Biochemist: One valine stands out at this site, sitting on a target loop and ringed by the nanobody's side chains. The target is a DUF3168 domain-containing protein.

Target sequence: MRHPTAVVVSCLKKWFVGSEYEKVHVATKVPANIHGPVVRVDSAPPNRETPITDRTRIMLQAYGDDDQACVDLLAACLDGLEMAYRADLAVMAWETDTEPYNFPDPDRPGVVRWQAAGTLWTTLS

Starting nanobody: QWQLVESGGGLVQAGGSLRLSCTASGFTASDYSSGWYRQTAGNEREWVAFIRIDGGIRYADSVKGRFTISRDNAKNTVYLQMNSLKPEDTAVYYCAAVRYDDDDDDVVPTYYWGQGTPVTVSS

Computed backbone of the complex, before any changes:
Amino acid sequence: MRHPTAVVVSCLKKWFVGSEYEKVHVATKVPANIHGPVVRVDSAPPNRETPITDRTRIMLQAYGDDDQACVDLLAACLDGLEMAYRADLAVMAWETDTEPYNFPDPDRPGVVRWQAAGTLWTTLS
Amino acid sequence: QWQLVESGGGLVQAGGSLRLSCTASGFTASDYSSGWYRQTAGNEREWVAFIRIDGGIRYADSVKGRFTISRDNAKNTVYLQMNSLKPEDTAVYYCAAVRYDDDDDDVVPTYYWGQGTPVTVSS
């Protein structure tokens, strides 16, 4: 059984193949050395709605050198998650809760970071 | 054994047109995401046009409005219609089919490449 963050990472990687974002690093952990755009996928704890259905708040963080590039990258992520139900049988739905906003990382003061958030509904078997 | 075979490359004058074909054998091309990439000497292979398995189509900014990707499922073939060709479009063009593994959070796409078809656009 995959954690919802792993589902999101998988869906985003598939979404980025054959696009300008094909080389973006998508992961649940930020690399120690950032050498290009990164999307970090994080979550609150899943909420069990039925014995086989979870609802999970997902946070997406884009790291880069340029505010507009981070905003555009997060917009592409949100587009991909709207379509994730086509790419992964575990995905029931996505709903964007918070559009991209500036979200500086105090531990990385030279790196631009933006965040978006939404809700992922998954079915478990 | 399966493979992808490109054809349709060649020498063409600037402003001209070519149509590249990519025919799959040993598998059904519509079961995969597929597209076209190109490469010049000393550079990485770059994405040009792509058809996702779900039917979504994308183009690199450098070719939008000039190139059209399409698929003929009866012929198991993906096409790239290239119009208004420029000398900067000179490259070896590669067809790709792409499959995804779903085993964990580190999806690694598997690319199946053709041998490439050279395109030269003269001024």
């Amino acid at each position: 059984m995959r954690h919802p963050t792993a589902v999101v990472v998988s869906c985003l990687k598939k979404w980025f193949v054959g696009s300008e974002y094909e080389k973006v690093h998508v992961a649940t952990k930020v690399p120690a050395n950032i050498h290009g755009p990164v999307v970090r996928v994080d979550s609150a704890p899943p909420n069990r709605e039925t014995p086989i259905t979870d609802r999970t708040r997902i946070m997406l963080q884009a790291y880069g050198d340029d505010d507009q590039a981070c905003v555009d990258l997060l917009a592409a992520c949100l587009d991909g998650l709207e379509m994730a139900y086509r790419a992964d049988l575990a995905v029931m739905a996505w709903e964007t809760d918070t559009e991209p906003y500036n979200f500086p990382d105090p531990d990385r003061p030279g790196v631009v970071r933006w965040q978006a958030a939404g809700t992922l509904w998954t079915t478990l078997s | 054994q399966w493979q992808l075979v490109e054809s349709g490359g060649g020498l063409v004058q600037a402003g001209g047109s070519l149509r590249l074909s990519c025919t799959a054998s040993g598998f059904t091309a519509s079961d995969y995401s597929s597209g076209w990439y190109r490469q010049t000497a000393g550079n990485e292979r770059e994405w040009v046009a792509f058809i996702r398995i779900d039917g979504g189509i994308r183009y690199a900014d450098s070719v939008k409005g000039r190139f059209t990707i399409s698929r003929d499922n009866a012929k198991n073939t993906v096409y790239l219609q290239m119009n208004s060709l420029k000398p900067e479009d000179t490259a070896v063009y590669y067809c790709a089919a792409v499959r995804y593994d779903d085993d964990d959070d580190d999806v690694v796409p598997t690319y199946y490449w053709g041998q490439g078809t050279p395109v030269t656009v003269s001024s």

Structural biologist: The structures are models, and the effects on binding are predicted from them rather than measured. Numbering runs sequentially along each chain, without an antibody scheme. That valine is the target's Val17, just past a helix carrying Ser10, Lys13, Lys14 and Trp15.

Biochemist: The first trial is Asp54Phe, in the binder's CDR2. How does it fare?

Structural biologist: It ranks far lower than the start. The aspartate only grazes target Arg86, yet with phenylalanine the model cannot place the binder reliably. So faint a contact hardly explains the drop.

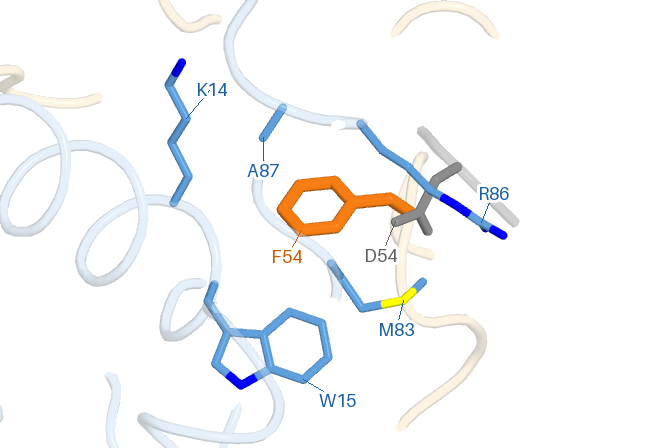
Asp54Phe near target Trp15, Met83 and Arg86, with the old side chain gray, the new one orange and target residues blue. These views use one predicted model apiece and draw its polar contacts as dashes; a bond that most other predictions lack is treated as absent in the text.

Biochemist: What about Val107Thr, in CDR3?

Structural biologist: That ranks higher and becomes the working design. Valine rests against target Ser10 and Lys13; threonine lies against Ser10 and Lys14 and hydrogen-bonds to Ser10. It has a similar branched shape with a hydroxyl in place of a methyl, which probably suits this polar face of the helix.

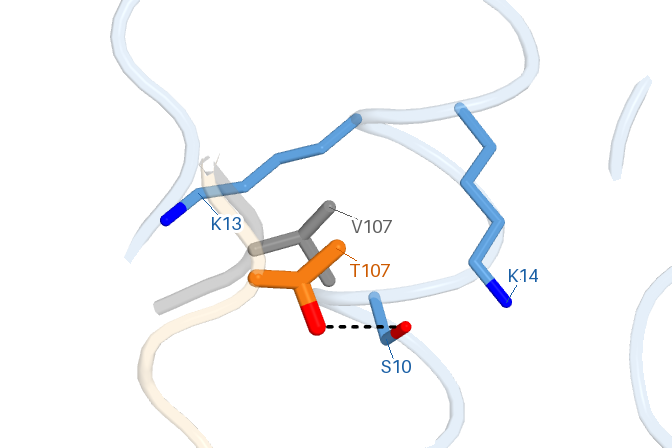
Val107Thr beside target Ser10, Lys13 and Lys14.

Biochemist: And Gly56Tyr, in CDR2?

Structural biologist: The design ranks higher, so this replacement is carried forward too. Glycine has no lasting contact, whereas tyrosine reaches target Trp15 and Met83. Covering those hydrophobic side chains with a ring seems to outweigh binder Arg58 losing its packing against Trp15.

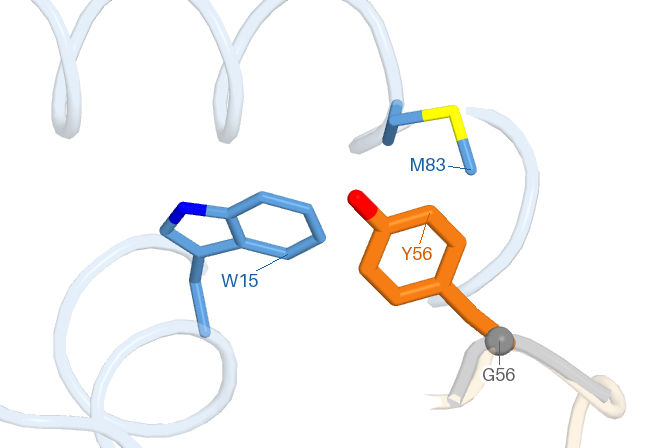
Gly56Tyr with target Trp15 and Met83.

Biochemist: What does Pro109Tyr do in CDR3?

Structural biologist: It ranks lower and is dropped. Either residue touches target Val17, but the neighbors change. Binder Tyr100 loses Val17 and its hydrogen bond to the target's Lys14 backbone, and binder Thr107 leaves Lys14. Binder Asp102 gains a hydrogen bond to target Ser10, but proline may hold the loop in a better shape.

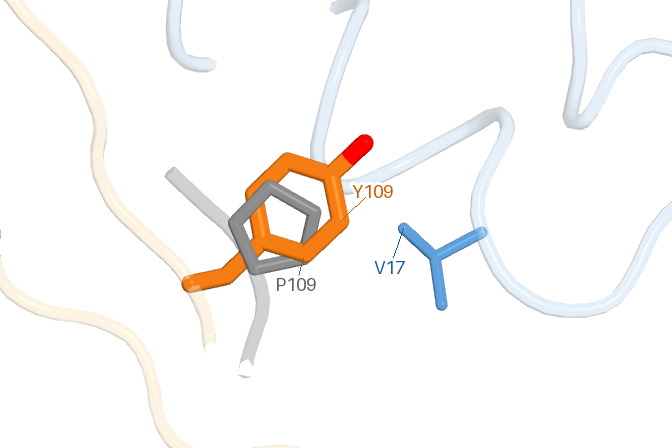
Pro109Tyr beside target Val17.

Biochemist: Suppose Asp54Phe comes together with Asp104Glu, in CDR3?

Structural biologist: The pair ranks far lower. In the working design, Asp54 rests against target Arg86, while Asp104 just brushes target Arg2 and Ala6. The variant has no dependable pose, and this trial cannot divide the blame.

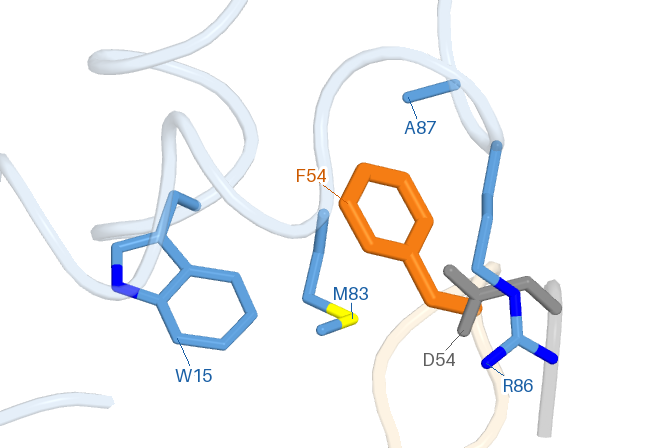
Asp54Phe near target Trp15, Met83, Arg86 and Ala87.

Biochemist: And Asp54Phe alone, on this working design?

Structural biologist: It also ranks far lower, so the glutamate is not needed for the drop. Again the binder's placement is uncertain. I infer that a small, negatively charged side chain suits the positive target Arg86 better than a bulky ring does.

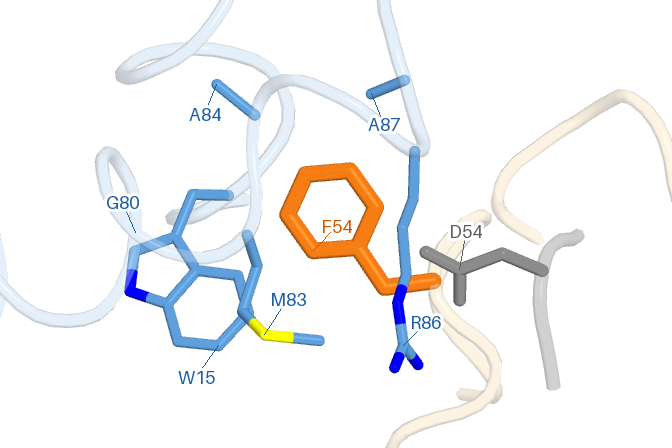
Asp54Phe with target Met83, Ala84, Arg86 and Ala87.

Biochemist: How about Arg52Phe, in CDR2, combined with Pro109Tyr?

Structural biologist: Together they rank far lower. Arg52 lies against target Trp15 and hydrogen-bonds to the Lys14 backbone; phenylalanine cannot make that bond and only skims Lys14, Trp15 and Val17. Position 109 still touches Val17, but binder Tyr100 loses its own bond to the Lys14 backbone. Both replacements may contribute.

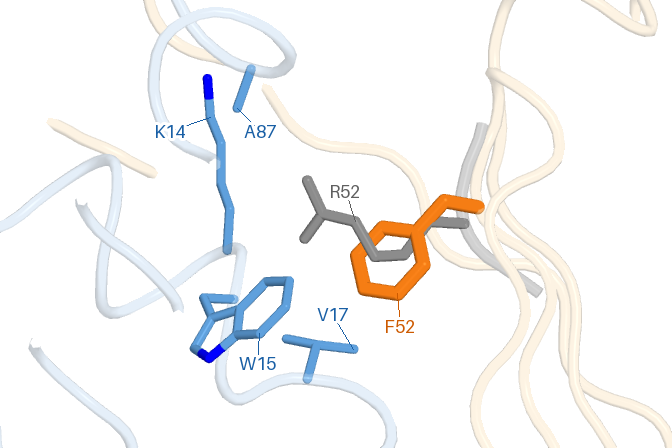
Arg52Phe near target Lys14, Trp15 and Val17.

Biochemist: What happens with Tyr100Thr, in CDR3?

Structural biologist: Threonine ranks lower. Tyrosine spans target Lys14 and Val17 and bonds to the Lys14 backbone, while threonine keeps only the packing against Lys14, apparently lacking the ring's reach. Binder Tyr111 also loses Val17. Binder Asp105 picks up target Ala6, but its neighbor Asp102 ends up near target Asp88, a like charge.

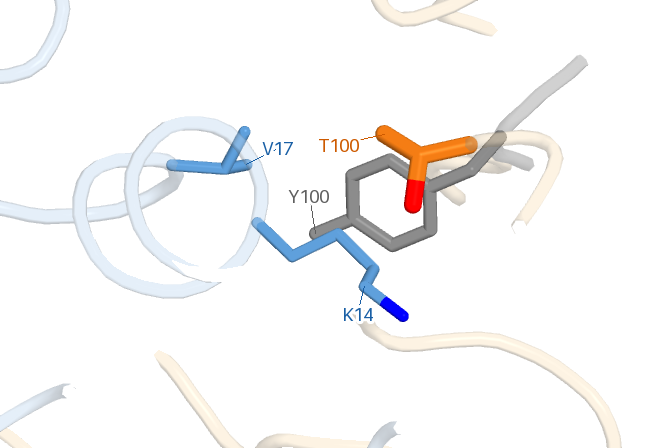
Tyr100Thr beside target Lys14 and Val17.

Biochemist: The next trial pairs Arg58Asn in CDR2 with Asp105Tyr in CDR3. Where does it land?

Structural biologist: It ranks higher, and both replacements join the working design. Arg58 hydrogen-bonds to the target backbone at Trp15, Val17 and Gly18 and touches Ser19; asparagine keeps just the Gly18 bond. Tyr105 grazes target Ala6, where aspartate has no stable contact. Binder Asp102 gains a bond to target Ser10, and binder Tyr100 loses its bond to the Lys14 backbone. These contacts don't clearly explain the gain, and neither replacement can take the credit alone.

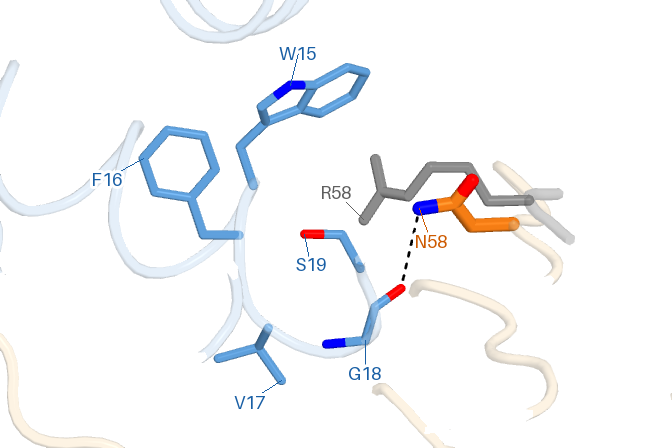
Arg58Asn along the target stretch from Trp15 to Ser19.

Biochemist: How does Pro109Tyr do in this new setting?

Structural biologist: It ranks lower here too. Tyrosine sits against target Val17, which proline now scarcely reaches, but binder Asp102 comes close to the negative target Asp88. An effect on loop shape remains plausible.

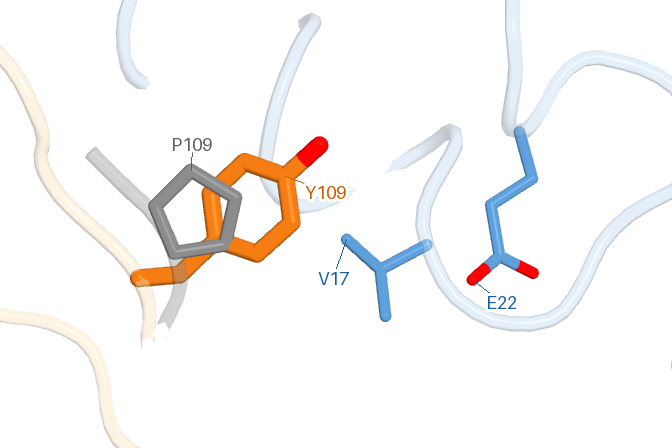
Pro109Tyr with target Val17 and Glu22.

Biochemist: And Arg52Phe by itself?

Structural biologist: That ranks far lower. Arginine lies against target Trp15, and with phenylalanine no trustworthy pose emerges. A positively charged group can pair well with an aromatic ring, and a wholly nonpolar substitute may be a poor match for the polar backbone nearby.

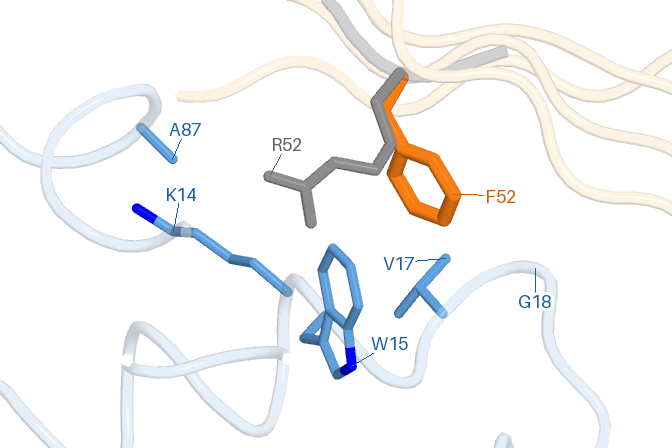
Arg52Phe, with the variant laid onto the earlier design's pose, near target Lys14, Trp15 and Val17.

Biochemist: Also in CDR2, what comes of Phe50Ala?

Structural biologist: The variant ranks far lower. Phenylalanine covers target Val17 and Gly18, but alanine reaches only Gly18, probably leaving the valine less buried. Binder Asp106 loses its salt bridge to target Lys13, and binder Thr107 loses some contact with the helix. New hydrogen bonds from binder Arg52 and Tyr105 evidently don't compensate.

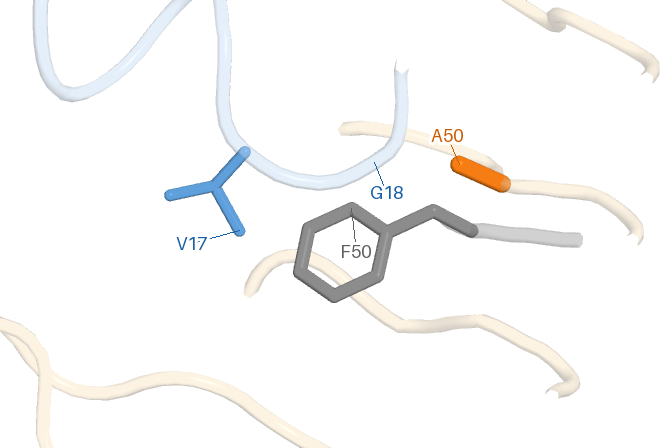
Phe50Ala beside target Val17 and Gly18.

Biochemist: Back in CDR3, what about Tyr100Asp?

Structural biologist: Aspartate ranks far lower. It stays against target Lys14 and forms a salt bridge with it, but gives up Val17. The salt bridge from binder Asp106 to Lys13 and the hydrogen bond from binder Thr107 to Ser10 also go. A new charge pair seems a poor trade for the ring.

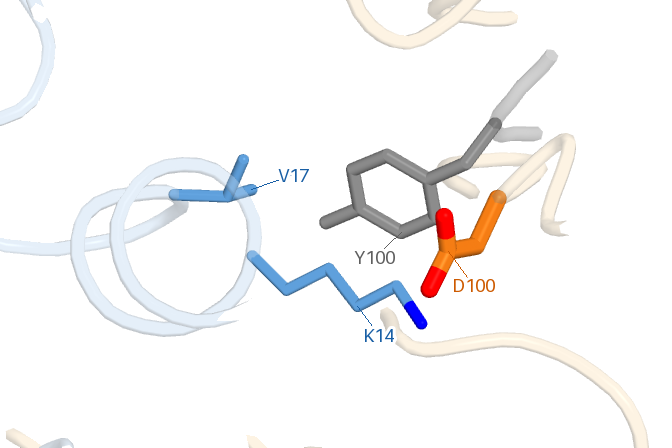
Tyr100Asp with target Lys14 and Val17.

Biochemist: How does Arg52Tyr compare with the working design?

Structural biologist: It ranks lower, though by less than phenylalanine does. Tyrosine keeps the contact with target Trp15, adds Val17, and hydrogen-bonds to the backbone of Trp15, Val17 and Gly18. Those additions don't explain a decline. Perhaps the hydroxyl supplies useful polarity while arginine's charge is still missed.

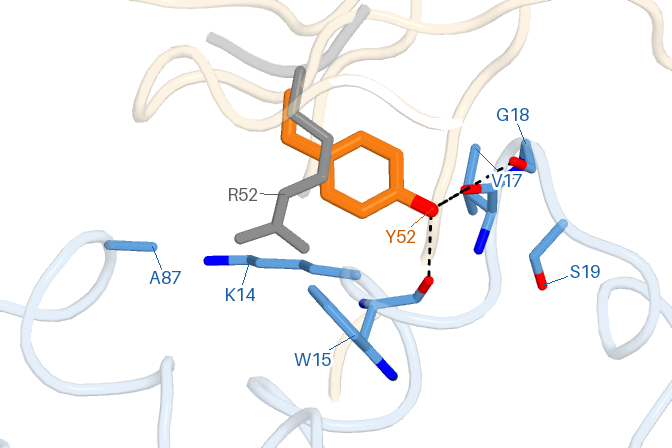
Arg52Tyr beside target Trp15, Val17 and Gly18.

Biochemist: And Arg52Phe together with Tyr111Phe, in CDR3?

Structural biologist: The combination ranks far lower, with no reliable placement. In the working design, Arg52 meets target Trp15, while Tyr111 touches target Val17 and Glu22 and hydrogen-bonds to the latter. Phenylalanine lacks tyrosine's hydroxyl, but Arg52Phe alone already causes a large drop, so the effect of Tyr111Phe is unknown.

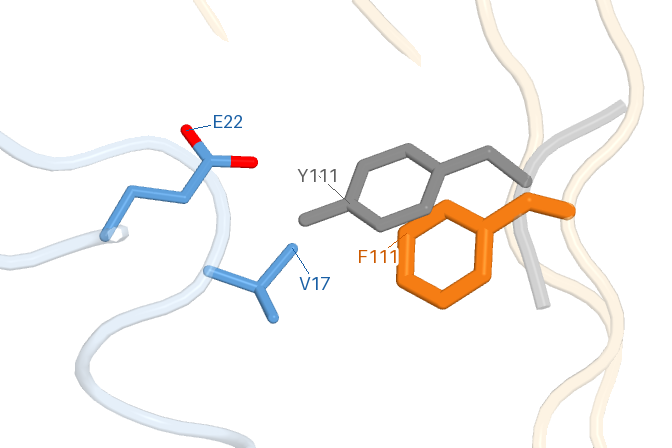
Tyr111Phe, with the variant laid onto the earlier design's pose, near target Val17 and Glu22.

Biochemist: What does Tyr100Glu give?

Structural biologist: A design that ranks far lower. Like aspartate, glutamate keeps target Lys14 and loses Val17, and the binder's Asp106 salt bridge and Thr107 bond to Ser10 disappear. Binder Tyr105 gains contacts with target Thr5, Ala6 and Lys13, apparently too little to offset that. Both acids cost more than threonine does, hinting that charge adds to the penalty in this already acidic loop.

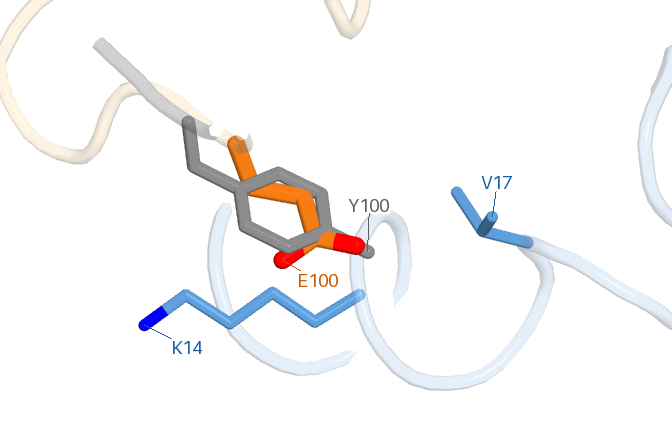
Tyr100Glu near target Lys14 and Val17.

Biochemist: And Tyr105Ile, further along CDR3?

Structural biologist: Isoleucine ranks lower. Tyrosine's light touch on target Ala6 gives way to no persistent contact. That favors the ring here, although such a marginal contact says little about why.

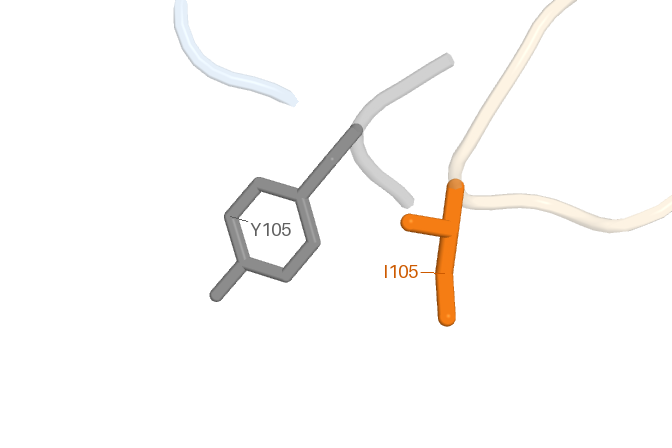
Tyr105Ile, with the old binder laid onto the new pose and no target residue close enough to be drawn.

Biochemist: What about Thr107Ala, in the same loop?

Structural biologist: It ranks lower. The binder's backbone still bonds to target Lys13, but alanine neither touches Ser10 nor hydrogen-bonds to it. Although binder Tyr105 settles against target Ala6, binder Asp106 loses its salt bridge and Asp102 nears target Asp88. Threonine outranks both valine and alanine, which points to its hydroxyl.

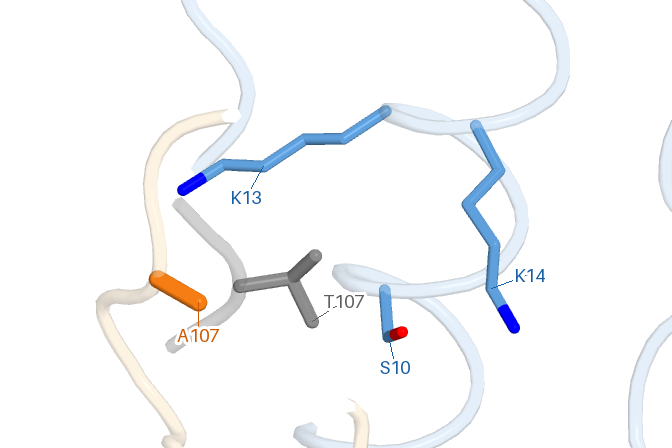
Thr107Ala beside target Ser10, Lys13 and Lys14.

Biochemist: Which design is best overall?

Structural biologist: The one carrying Gly56Tyr, Arg58Asn, Asp105Tyr and Val107Thr. It ranks far higher than the start, and its interface is predicted with confidence.

Final sequence: QWQLVESGGGLVQAGGSLRLSCTASGFTASDYSSGWYRQTAGNEREWVAFIRIDGYINYADSVKGRFTISRDNAKNTVYLQMNSLKPEDTAVYYCAAVRYDDDDYDTVPTYYWGQGTPVTVSS

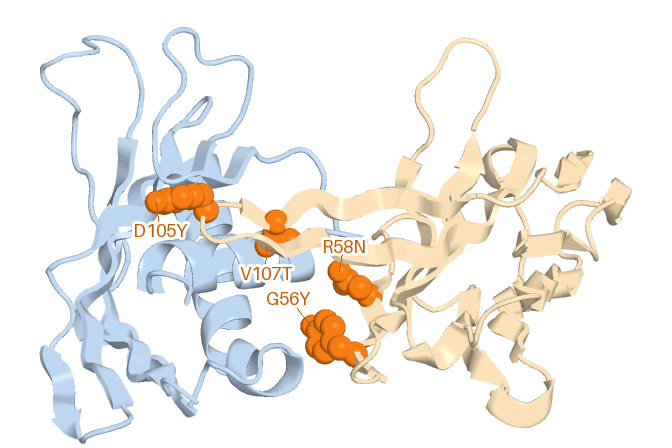
The whole final complex, with the target pale blue, the binder pale orange and the side chains that differ from the start as orange spheres.

Biochemist: So what does this target want from a binder?

Structural biologist: The predictions favor hydrophobic cover around target Val17, supplied by binder Phe50, Val98, Tyr100 and Tyr111, plus a ring at 56 against target Trp15 and Met83. They prefer arginine at 52 beside Trp15, and a small hydroxyl-bearing residue at 107 for target Ser10. Binder Asp54, Asp102 and Asp106 form salt bridges with target Arg86, Lys14 and Lys13, respectively. Binder Asn58 and Tyr105 are favored as a pair. Framework residues Tyr37, Glu44 and Trp47 engage the target loop from Gly18 to Lys23, though no trial tests them.

The predictions argue against phenylalanine at 52 or 54, tyrosine in place of Pro109, and shrinking the side chains at 50, 100 or 107. At 100, an acid is especially costly, even when it makes a salt bridge.